Engineer: The target is a THUMP domain-containing protein from Nitrososphaerota, possibly just one domain of it.

Target sequence: MNSGRKEKDLSKKLISLDLDEGIRIEHQSQPKKLFINRNACGNFVAQLIDKEKNQNSEINNIQYFSSDVEVLEYVKSRFNKNFSISLY

Starting binder: SGERFPLPDIPFIRYAAEDFPLSDEVRRNLKALKEALKRVSRQRPETDDELYEALERELGEERFRDVLKTLEEVKDLIRRDPEYKNVFPQ

Structure prediction before any mutation:
């Protein structure tokens, strides 16, 4: 269960995320990306780009979360441990 | 303030634009937006309306309109890519 350091690093970045900042998460081997930003209300907006899933066109790939914990669970469910993190 | 542009789109459009070819004019307008947003975030706006009002004050009405037009053009470019079809807020 313990993802270790990468999860802690992501959590710290999420907690400190400002309105002009965002997080880009890329799967290391699959064509999937996740963009995470924070709206003015303080909620996280997570937008998933997944080639296979988006081609079905009926799936909403936008999720809203009120806490960093929810975002971490979402990242684990979609990427498990196979991702890299970029800040911008 | 009416619905000028869904504000969750702004950070996403700026970051996703790295995956798309953009003209020099568009890049300059996105840079101006980035600099304005950086200054506005220090004001700690609590709603999308407050953020819009602060951005308009920072850029001025004419420049703000040009920036919003640029955002719409980039949004349309991104939406043409099937990978990005359903990732914009409503």
């Amino acid at each position: 269960m313990n993802s270790g350091r990468k999860e802690k690093d992501l959590s710290k970045k999420l907690i400190s995320l400002d309105l002009d900042e965002g997080i880009r998460i890329e799967h290391q081997s699959q064509p999937k990306k996740l963009f995470i930003n924070r709206n003015a209300c303080g909620n996280f907006v997570a937008q998933l780009i997944d080639k296979e899933k988006n081609q079905n066109s009926e799936i909403n790939n936008i999720q809203y979360f009120s806490s960093d914990v929810e975002v971490l669970e979402y990242v684990k469910s979609r990427f498990n441990k196979n991702f890299s993190i970029s800040l911008y | 303030s009416g619905e000028r542009f869904p504000l969750p789109d702004i950070p996403f459009i700026r970051y996703a634009a790295e995956d798309f070819p953009l003209s020099d004019e568009v890049r300059r307008n996105l840079k101006a937006l980035k600099e304005a947003l950086k200054r506005v975030s220090r004001q700690r706006p609590e709603t999308d309306d407050e953020l819009y009002e602060a951005l308009e004050r920072e850029l001025g009405e004419e420049r703000f309109r040009d920036v919003l037009k640029t955002l719409e053009e980039v949004k349309d470019l991104i939406r043409r890519d099937p990978e990005y079809k359903n990732v914009f807020p409503q």

Analyst: All structures here, and all verdicts on whether a change helps, harms or preserves binding, are computed rather than measured.

Engineer: Asp19, in the binder's first helix, forms salt bridges with target Arg24 and Lys33. Does the D19E design retain less predicted affinity than the starting sequence?

Analyst: No, it retains about the same, so Asp19 stays. Its placement on the target is uncertain, but glutamate keeps the negative charge, which plausibly suits those basic residues despite the longer side chain.

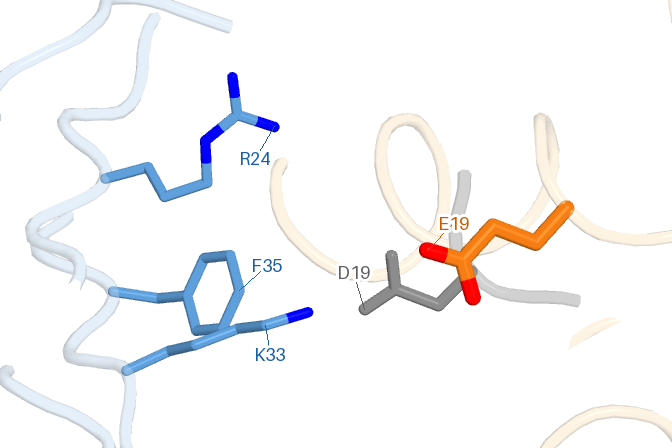
D19E with target Arg24, Lys33 and Phe35, showing the old side chain in gray, the new one in orange and target residues in blue. Throughout, dashed lines are the polar contacts of just the one model drawn; only those that persist from model to model count as bonds in the text.

Engineer: Binder Glu18, next door, only grazes target Arg24. How does E18L compare with the parent sequence?

Analyst: It matches the parent closely in predicted affinity and is not kept. The leucine rests against target Tyr88, while binder Asn86 loses its hydrogen bond to the backbone of target Ser57. The gain and loss may offset each other.

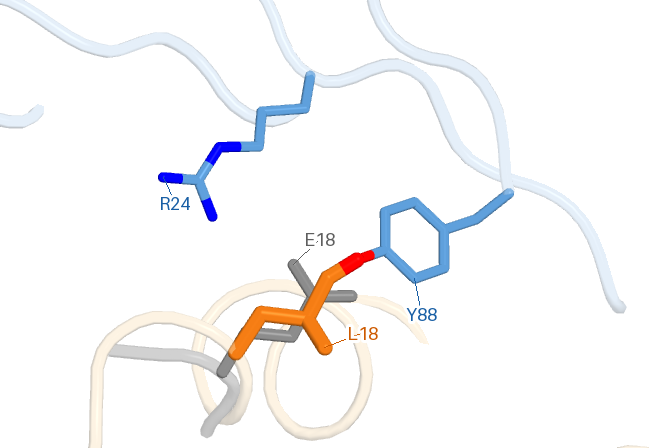
E18L with target Arg24 and Tyr88.

Engineer: That Asn86, in the binder's C-terminal loop, also makes a backbone-to-backbone hydrogen bond with target Asn61. True or false: N86D would boost predicted affinity.

Analyst: False; it stays about level, and Asn86 remains. The new contacts are unclear. Aspartate is similar in size and has the same backbone, which may explain why it is tolerated.

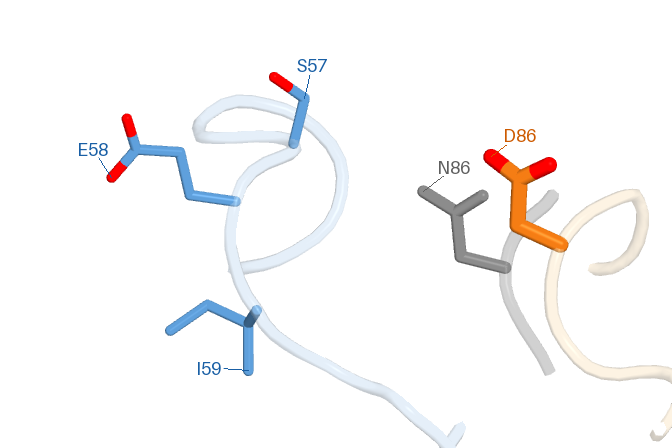
N86D with target Ser57, Glu58 and Ile59.

Engineer: Ser41, in the binder's second helix, sits against target Leu19. In the model, does S41E tighten or loosen the complex?

Analyst: It loosens it, and no reliable arrangement emerges. Target Leu19 lies in a loop between Asp18 and Asp20, so a longer, acidic side chain could meet both crowding and repulsion.

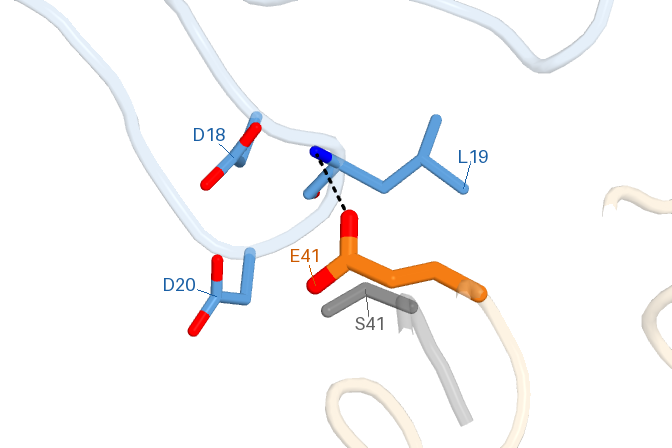
S41E with target Asp18, Leu19 and Asp20.

Engineer: Back to binder Asp19 and its salt bridges with target Arg24 and Lys33. Does D19Q retain less predicted affinity than the parent sequence?

Analyst: Yes, it retains less, though its contacts are unresolved. Glutamine is about the size of the tolerated glutamate but neutral, which suggests that negative charge matters more here than length.

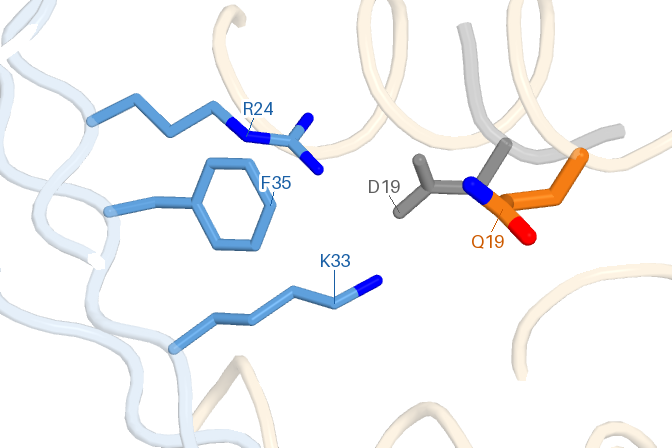
D19Q overlaid on the parent's pose, with target Arg24, Lys33 and Phe35.

Engineer: Val87, in the binder's C-terminal loop, lies against target Ile49 and hydrogen-bonds through its backbone to target Gln47. How does V87R compare?

Analyst: It is predicted to fall short of the parent sequence, and its position on the target is doubtful. A long, charged arginine is probably a poor substitute for a compact hydrophobic group beside Ile49.

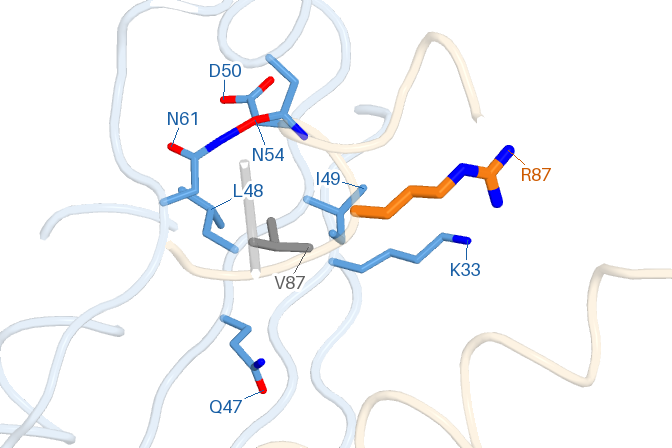
V87R overlaid on the parent's pose, with target Lys33, Gln47, Leu48, Ile49, Asp50, Asn54 and Asn61.

Engineer: Take the same valine, with the same contacts to target Gln47 and Ile49. True or false: V87P would raise predicted affinity.

Analyst: False; it goes down, again without a dependable structure. Proline is compact and nonpolar, but it restricts the backbone and lacks an amide hydrogen. This position may need valine's backbone geometry as well as its side chain.

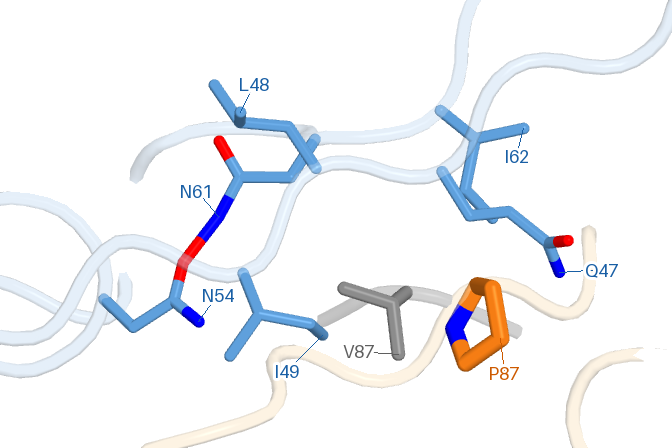
V87P overlaid on the parent's pose, with target Gln47, Leu48, Ile49, Asn54, Asn61 and Ile62.

Engineer: Arg14, in the binder's first helix, just brushes target Asp20. Does R14M tighten or loosen the modelled complex?

Analyst: It tightens it, and R14M joins the parent sequence. The methionine has no consistent target contact. Elsewhere, binder Ser41 shifts from target Leu19 to Asp20, where it packs and hydrogen-bonds, and binder Pro8 meets target Asn39. Binder Glu83 loses a backbone hydrogen bond to target Asn54. The benefit may come indirectly, from this resettling.

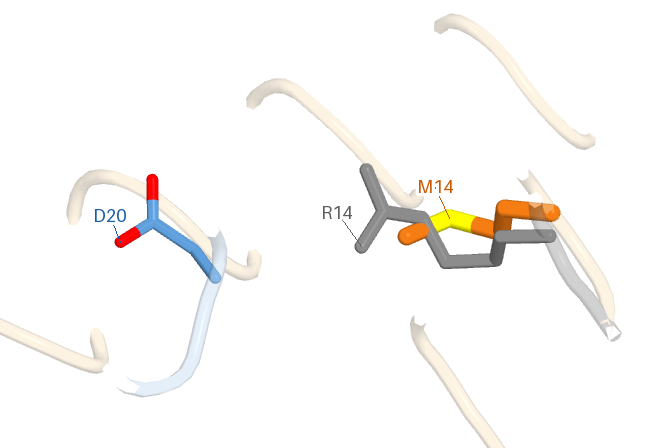
R14M with target Asp20.

Engineer: Lys34, in the binder's second helix, makes only glancing contact with target Tyr88. Does K34V retain less predicted affinity than the new parent?

Analyst: Yes, far less, and the model cannot place it reliably. So light a contact does not explain the drop. Valine's branched side chain may suit the helix poorly, or the lost positive charge may matter.

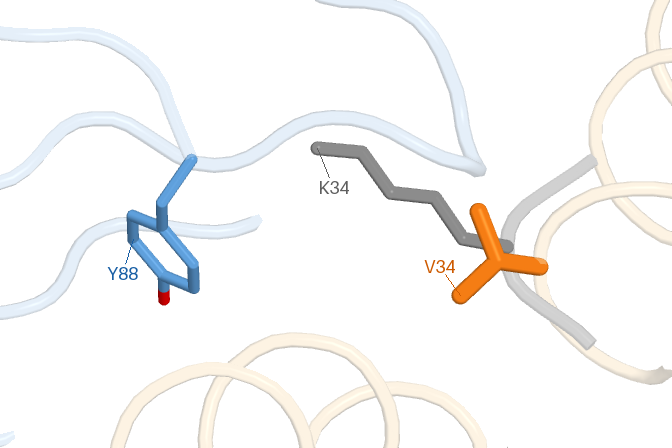
K34V with target Tyr88.

Engineer: Glu83, in the binder's C-terminal loop, lies against target Lys51 and forms a salt bridge with it. How does E83K compare with the parent sequence?

Analyst: It falls far short in predicted affinity. Its contacts are uncertain, but reversing the charge likely turns attraction into repulsion from target Lys51 and nearby Lys33.

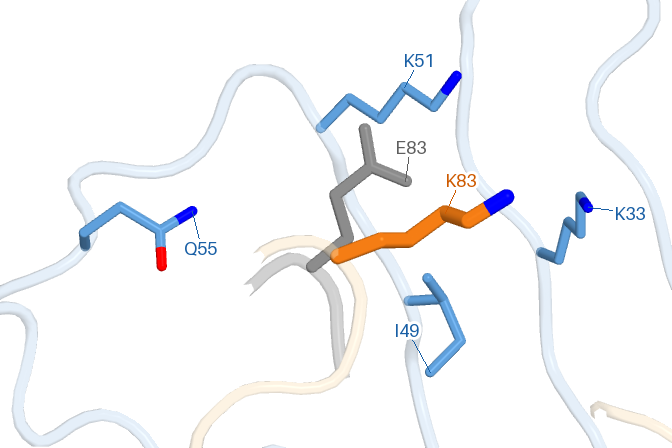
E83K overlaid on the parent's pose, with target Lys33, Ile49, Lys51 and Gln55.

Engineer: Phe12, in the binder's first helix, presses against Phe35 and Gln47 on the target's strands. True or false: F12P would boost predicted affinity.

Analyst: False; it drops sharply, with no trustworthy arrangement. Proline offers much less hydrophobic surface to Phe35 and may also distort the helix that carries neighboring contacts.

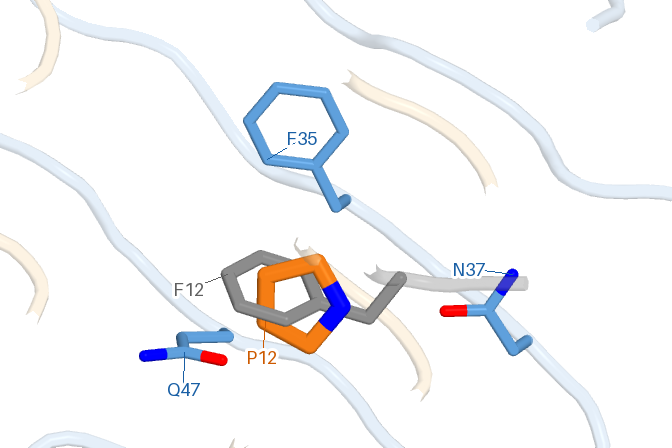
F12P with target Phe35, Asn37 and Gln47.

Engineer: Binder Ser41 now sits against target Asp20 and hydrogen-bonds to it. In the model, does S41R tighten or loosen the complex?

Analyst: It loosens it, and the new contacts are unclear. Arginine might seem suited to this acidic target loop, but long side chains of both charges have now fared worse than serine. Limited room is the simplest inference.

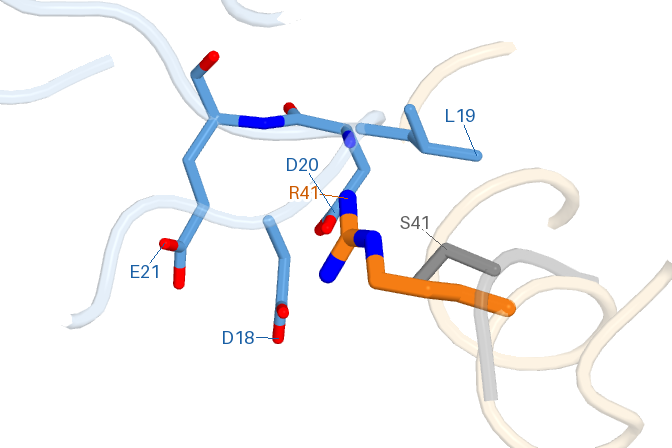
S41R overlaid on the parent's pose, with target Asp18, Leu19, Asp20 and Glu21.

Engineer: Pro11, in the binder's first helix, rests on target Asn37. Does P11F retain less predicted affinity than the parent sequence?

Analyst: No, it holds more, and P11F is carried forward alongside R14M. Phenylalanine still lies on Asn37. Binder Phe12 now reaches target Ile49, binder Tyr15 gains a backbone hydrogen bond to target Tyr88, and binder Ser41 regains target Leu19. Binder Leu7 and Pro8 lose contacts with target Asn39, Ala40 and Val45. The broad ring may seat the helix better on the strands, and removing proline could help too.

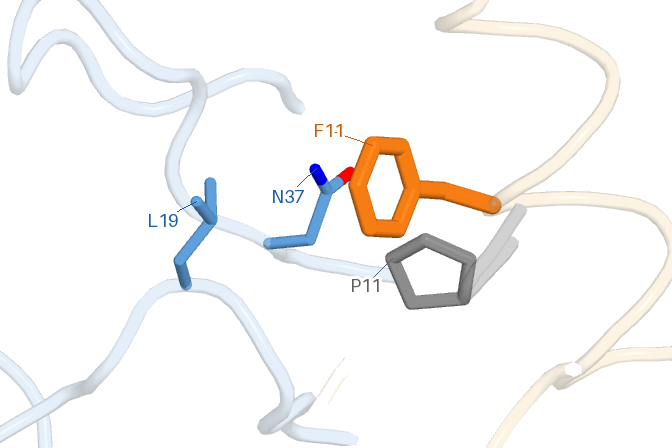
P11F with target Leu19 and Asn37.

Engineer: In this parent, the salt bridge from binder Glu83 goes to target Lys33. How does E83D compare?

Analyst: It is predicted to match the parent closely, so Glu83 stays. Aspartate packs against target Lys51, forms a salt bridge with it and makes a backbone hydrogen bond to target Asn54. Together with E83K, this suggests the position needs an acid, with either lysine serving as partner.

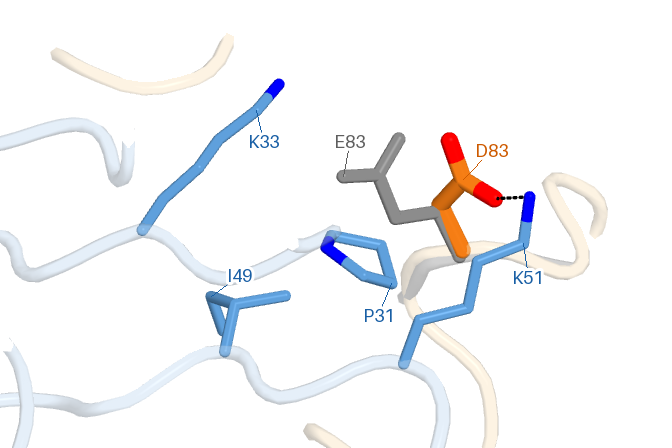
E83D with target Pro31, Lys33, Ile49 and Lys51.

Engineer: Binder Phe11 lies on target Asn37. True or false: F11T would improve predicted affinity.

Analyst: False; it goes down. Threonine keeps the Asn37 contact and hydrogen-bonds to the backbone of target Leu19, while binder Leu7 and Pro8 gain packing. However, binder Phe12 loses target Ile49, and binder Tyr15 loses hydrogen bonds to target Glu21 and Tyr88. Threonine partly undoes the shift that came with P11F, which suggests that the ring's bulk matters beyond simply removing proline.

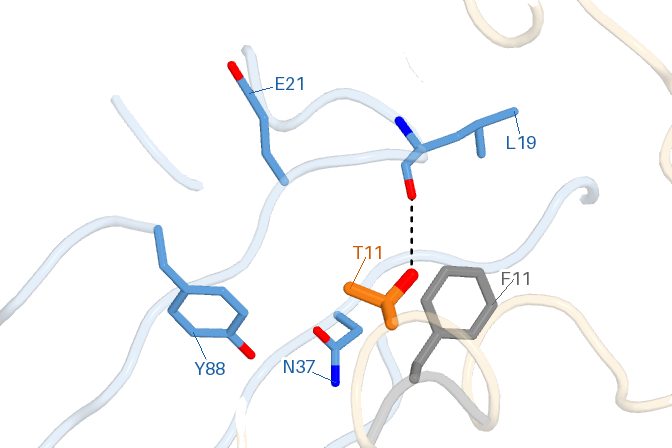
F11T with target Leu19, Glu21, Asn37 and Tyr88.

Engineer: Tyr15, in the binder's first helix, packs against target Glu21, Gly22, Phe35 and Tyr88. It hydrogen-bonds to the backbone of target Asp20 and Glu21, and through its own backbone to Tyr88. Does Y15G tighten or loosen the modelled complex?

Analyst: It tightens it greatly, and Y15G enters the parent sequence. Glycine makes a backbone hydrogen bond to target Arg24. Binder Glu18 now packs against Arg24 and forms a salt bridge with it, and binder Lys34 hydrogen-bonds to the backbone of target Asp20. For all its contacts, the tyrosine may have been holding the helix away from a better fit.

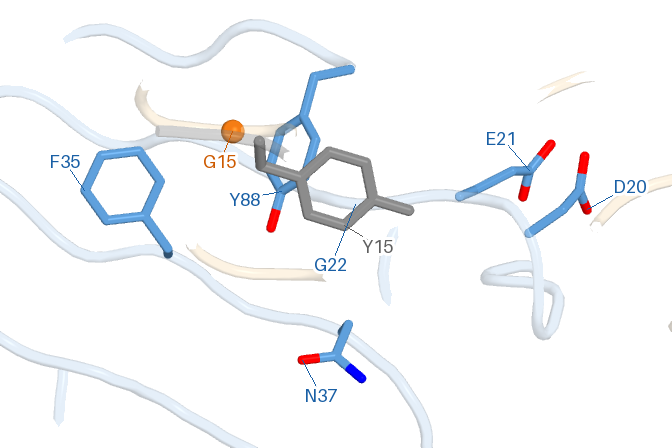
Y15G with target Asp20, Glu21, Gly22, Phe35, Asn37 and Tyr88.

Engineer: Binder Phe12 now touches target Phe35, Gln47 and Ile49. Does F12L retain less predicted affinity than the parent sequence?

Analyst: No, it holds more, and F12L is kept. Leucine stays against Phe35 and Ile49. Binder Pro8 gains a backbone hydrogen bond to target Gln47 and packs on Ile62, and binder Phe11 reaches target Arg38. Binder Ala16 loses target Phe35, while binder Lys34 and Tyr84 lose hydrogen bonds to target Tyr88 and Lys33, respectively. Unlike proline, leucine supplies a sizable hydrophobic group that suits a helix, and being smaller than phenylalanine it may leave room near Gln47.

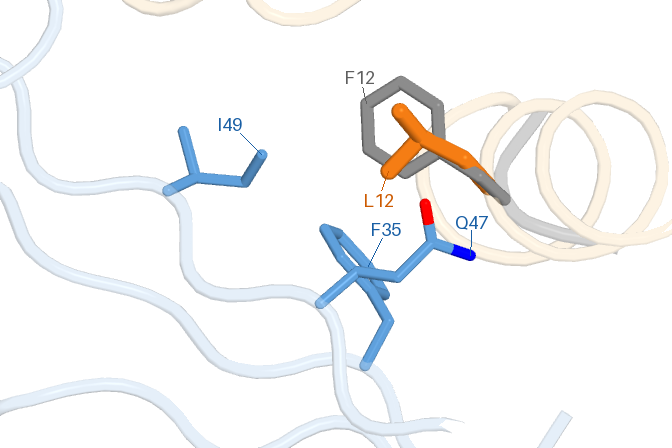
F12L with target Phe35, Gln47 and Ile49.

Engineer: Which design is best overall?

Analyst: The one with P11F+F12L+R14M+Y15G. It is predicted to bind far better than the starting sequence, and its interface is modelled with confidence.

Final sequence: SGERFPLPDIFLIMGAAEDFPLSDEVRRNLKALKEALKRVSRQRPETDDELYEALERELGEERFRDVLKTLEEVKDLIRRDPEYKNVFPQ

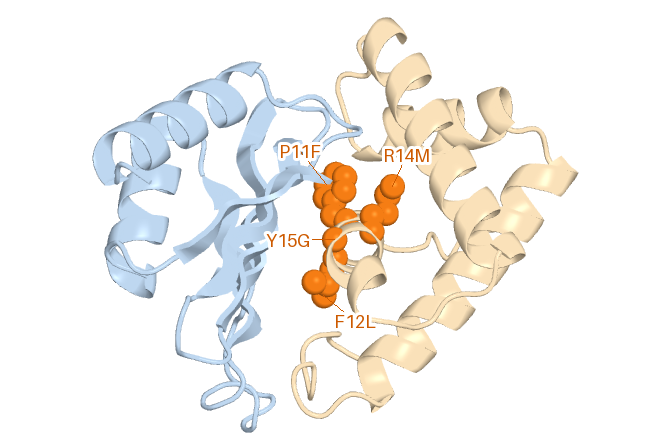
The whole final complex, with the target in pale blue, the binder in pale orange and the side chains that differ from the start as orange spheres.

Engineer: What does this target want from a binder?

Analyst: The predictions favor a helix fitted closely against the target's strands. That means a broad ring at binder position 11 over target Asn37, Arg38, Asn39 and Val45, leucine at 12 against target Phe35 and Ile49, and glycine at 15 beside target Arg24. Methionine is favored over arginine at 14, and in the final model it rests on target Tyr88.

They also favor acids facing the target's basic patch. Binder Glu18 and Asp19 pair with target Arg24, and binder Asp19 and Glu83 with target Lys33. Either acid appears to serve at 19 and 83. On the second helix, the preferred residues are lysine at 34, which ends up in a salt bridge with target Asp20, and a small serine at 41 against target Leu19. In the C-terminal loop, valine at 87 covers target Ile49.

The predictions argue against proline at binder positions 12 and 87, arginine at 87, valine at 34, long charged side chains at 41, and losing the negative charge at 19 or 83. Bulk appears useful at 11 but costly at 15, where even a tyrosine rich in contacts is disfavored.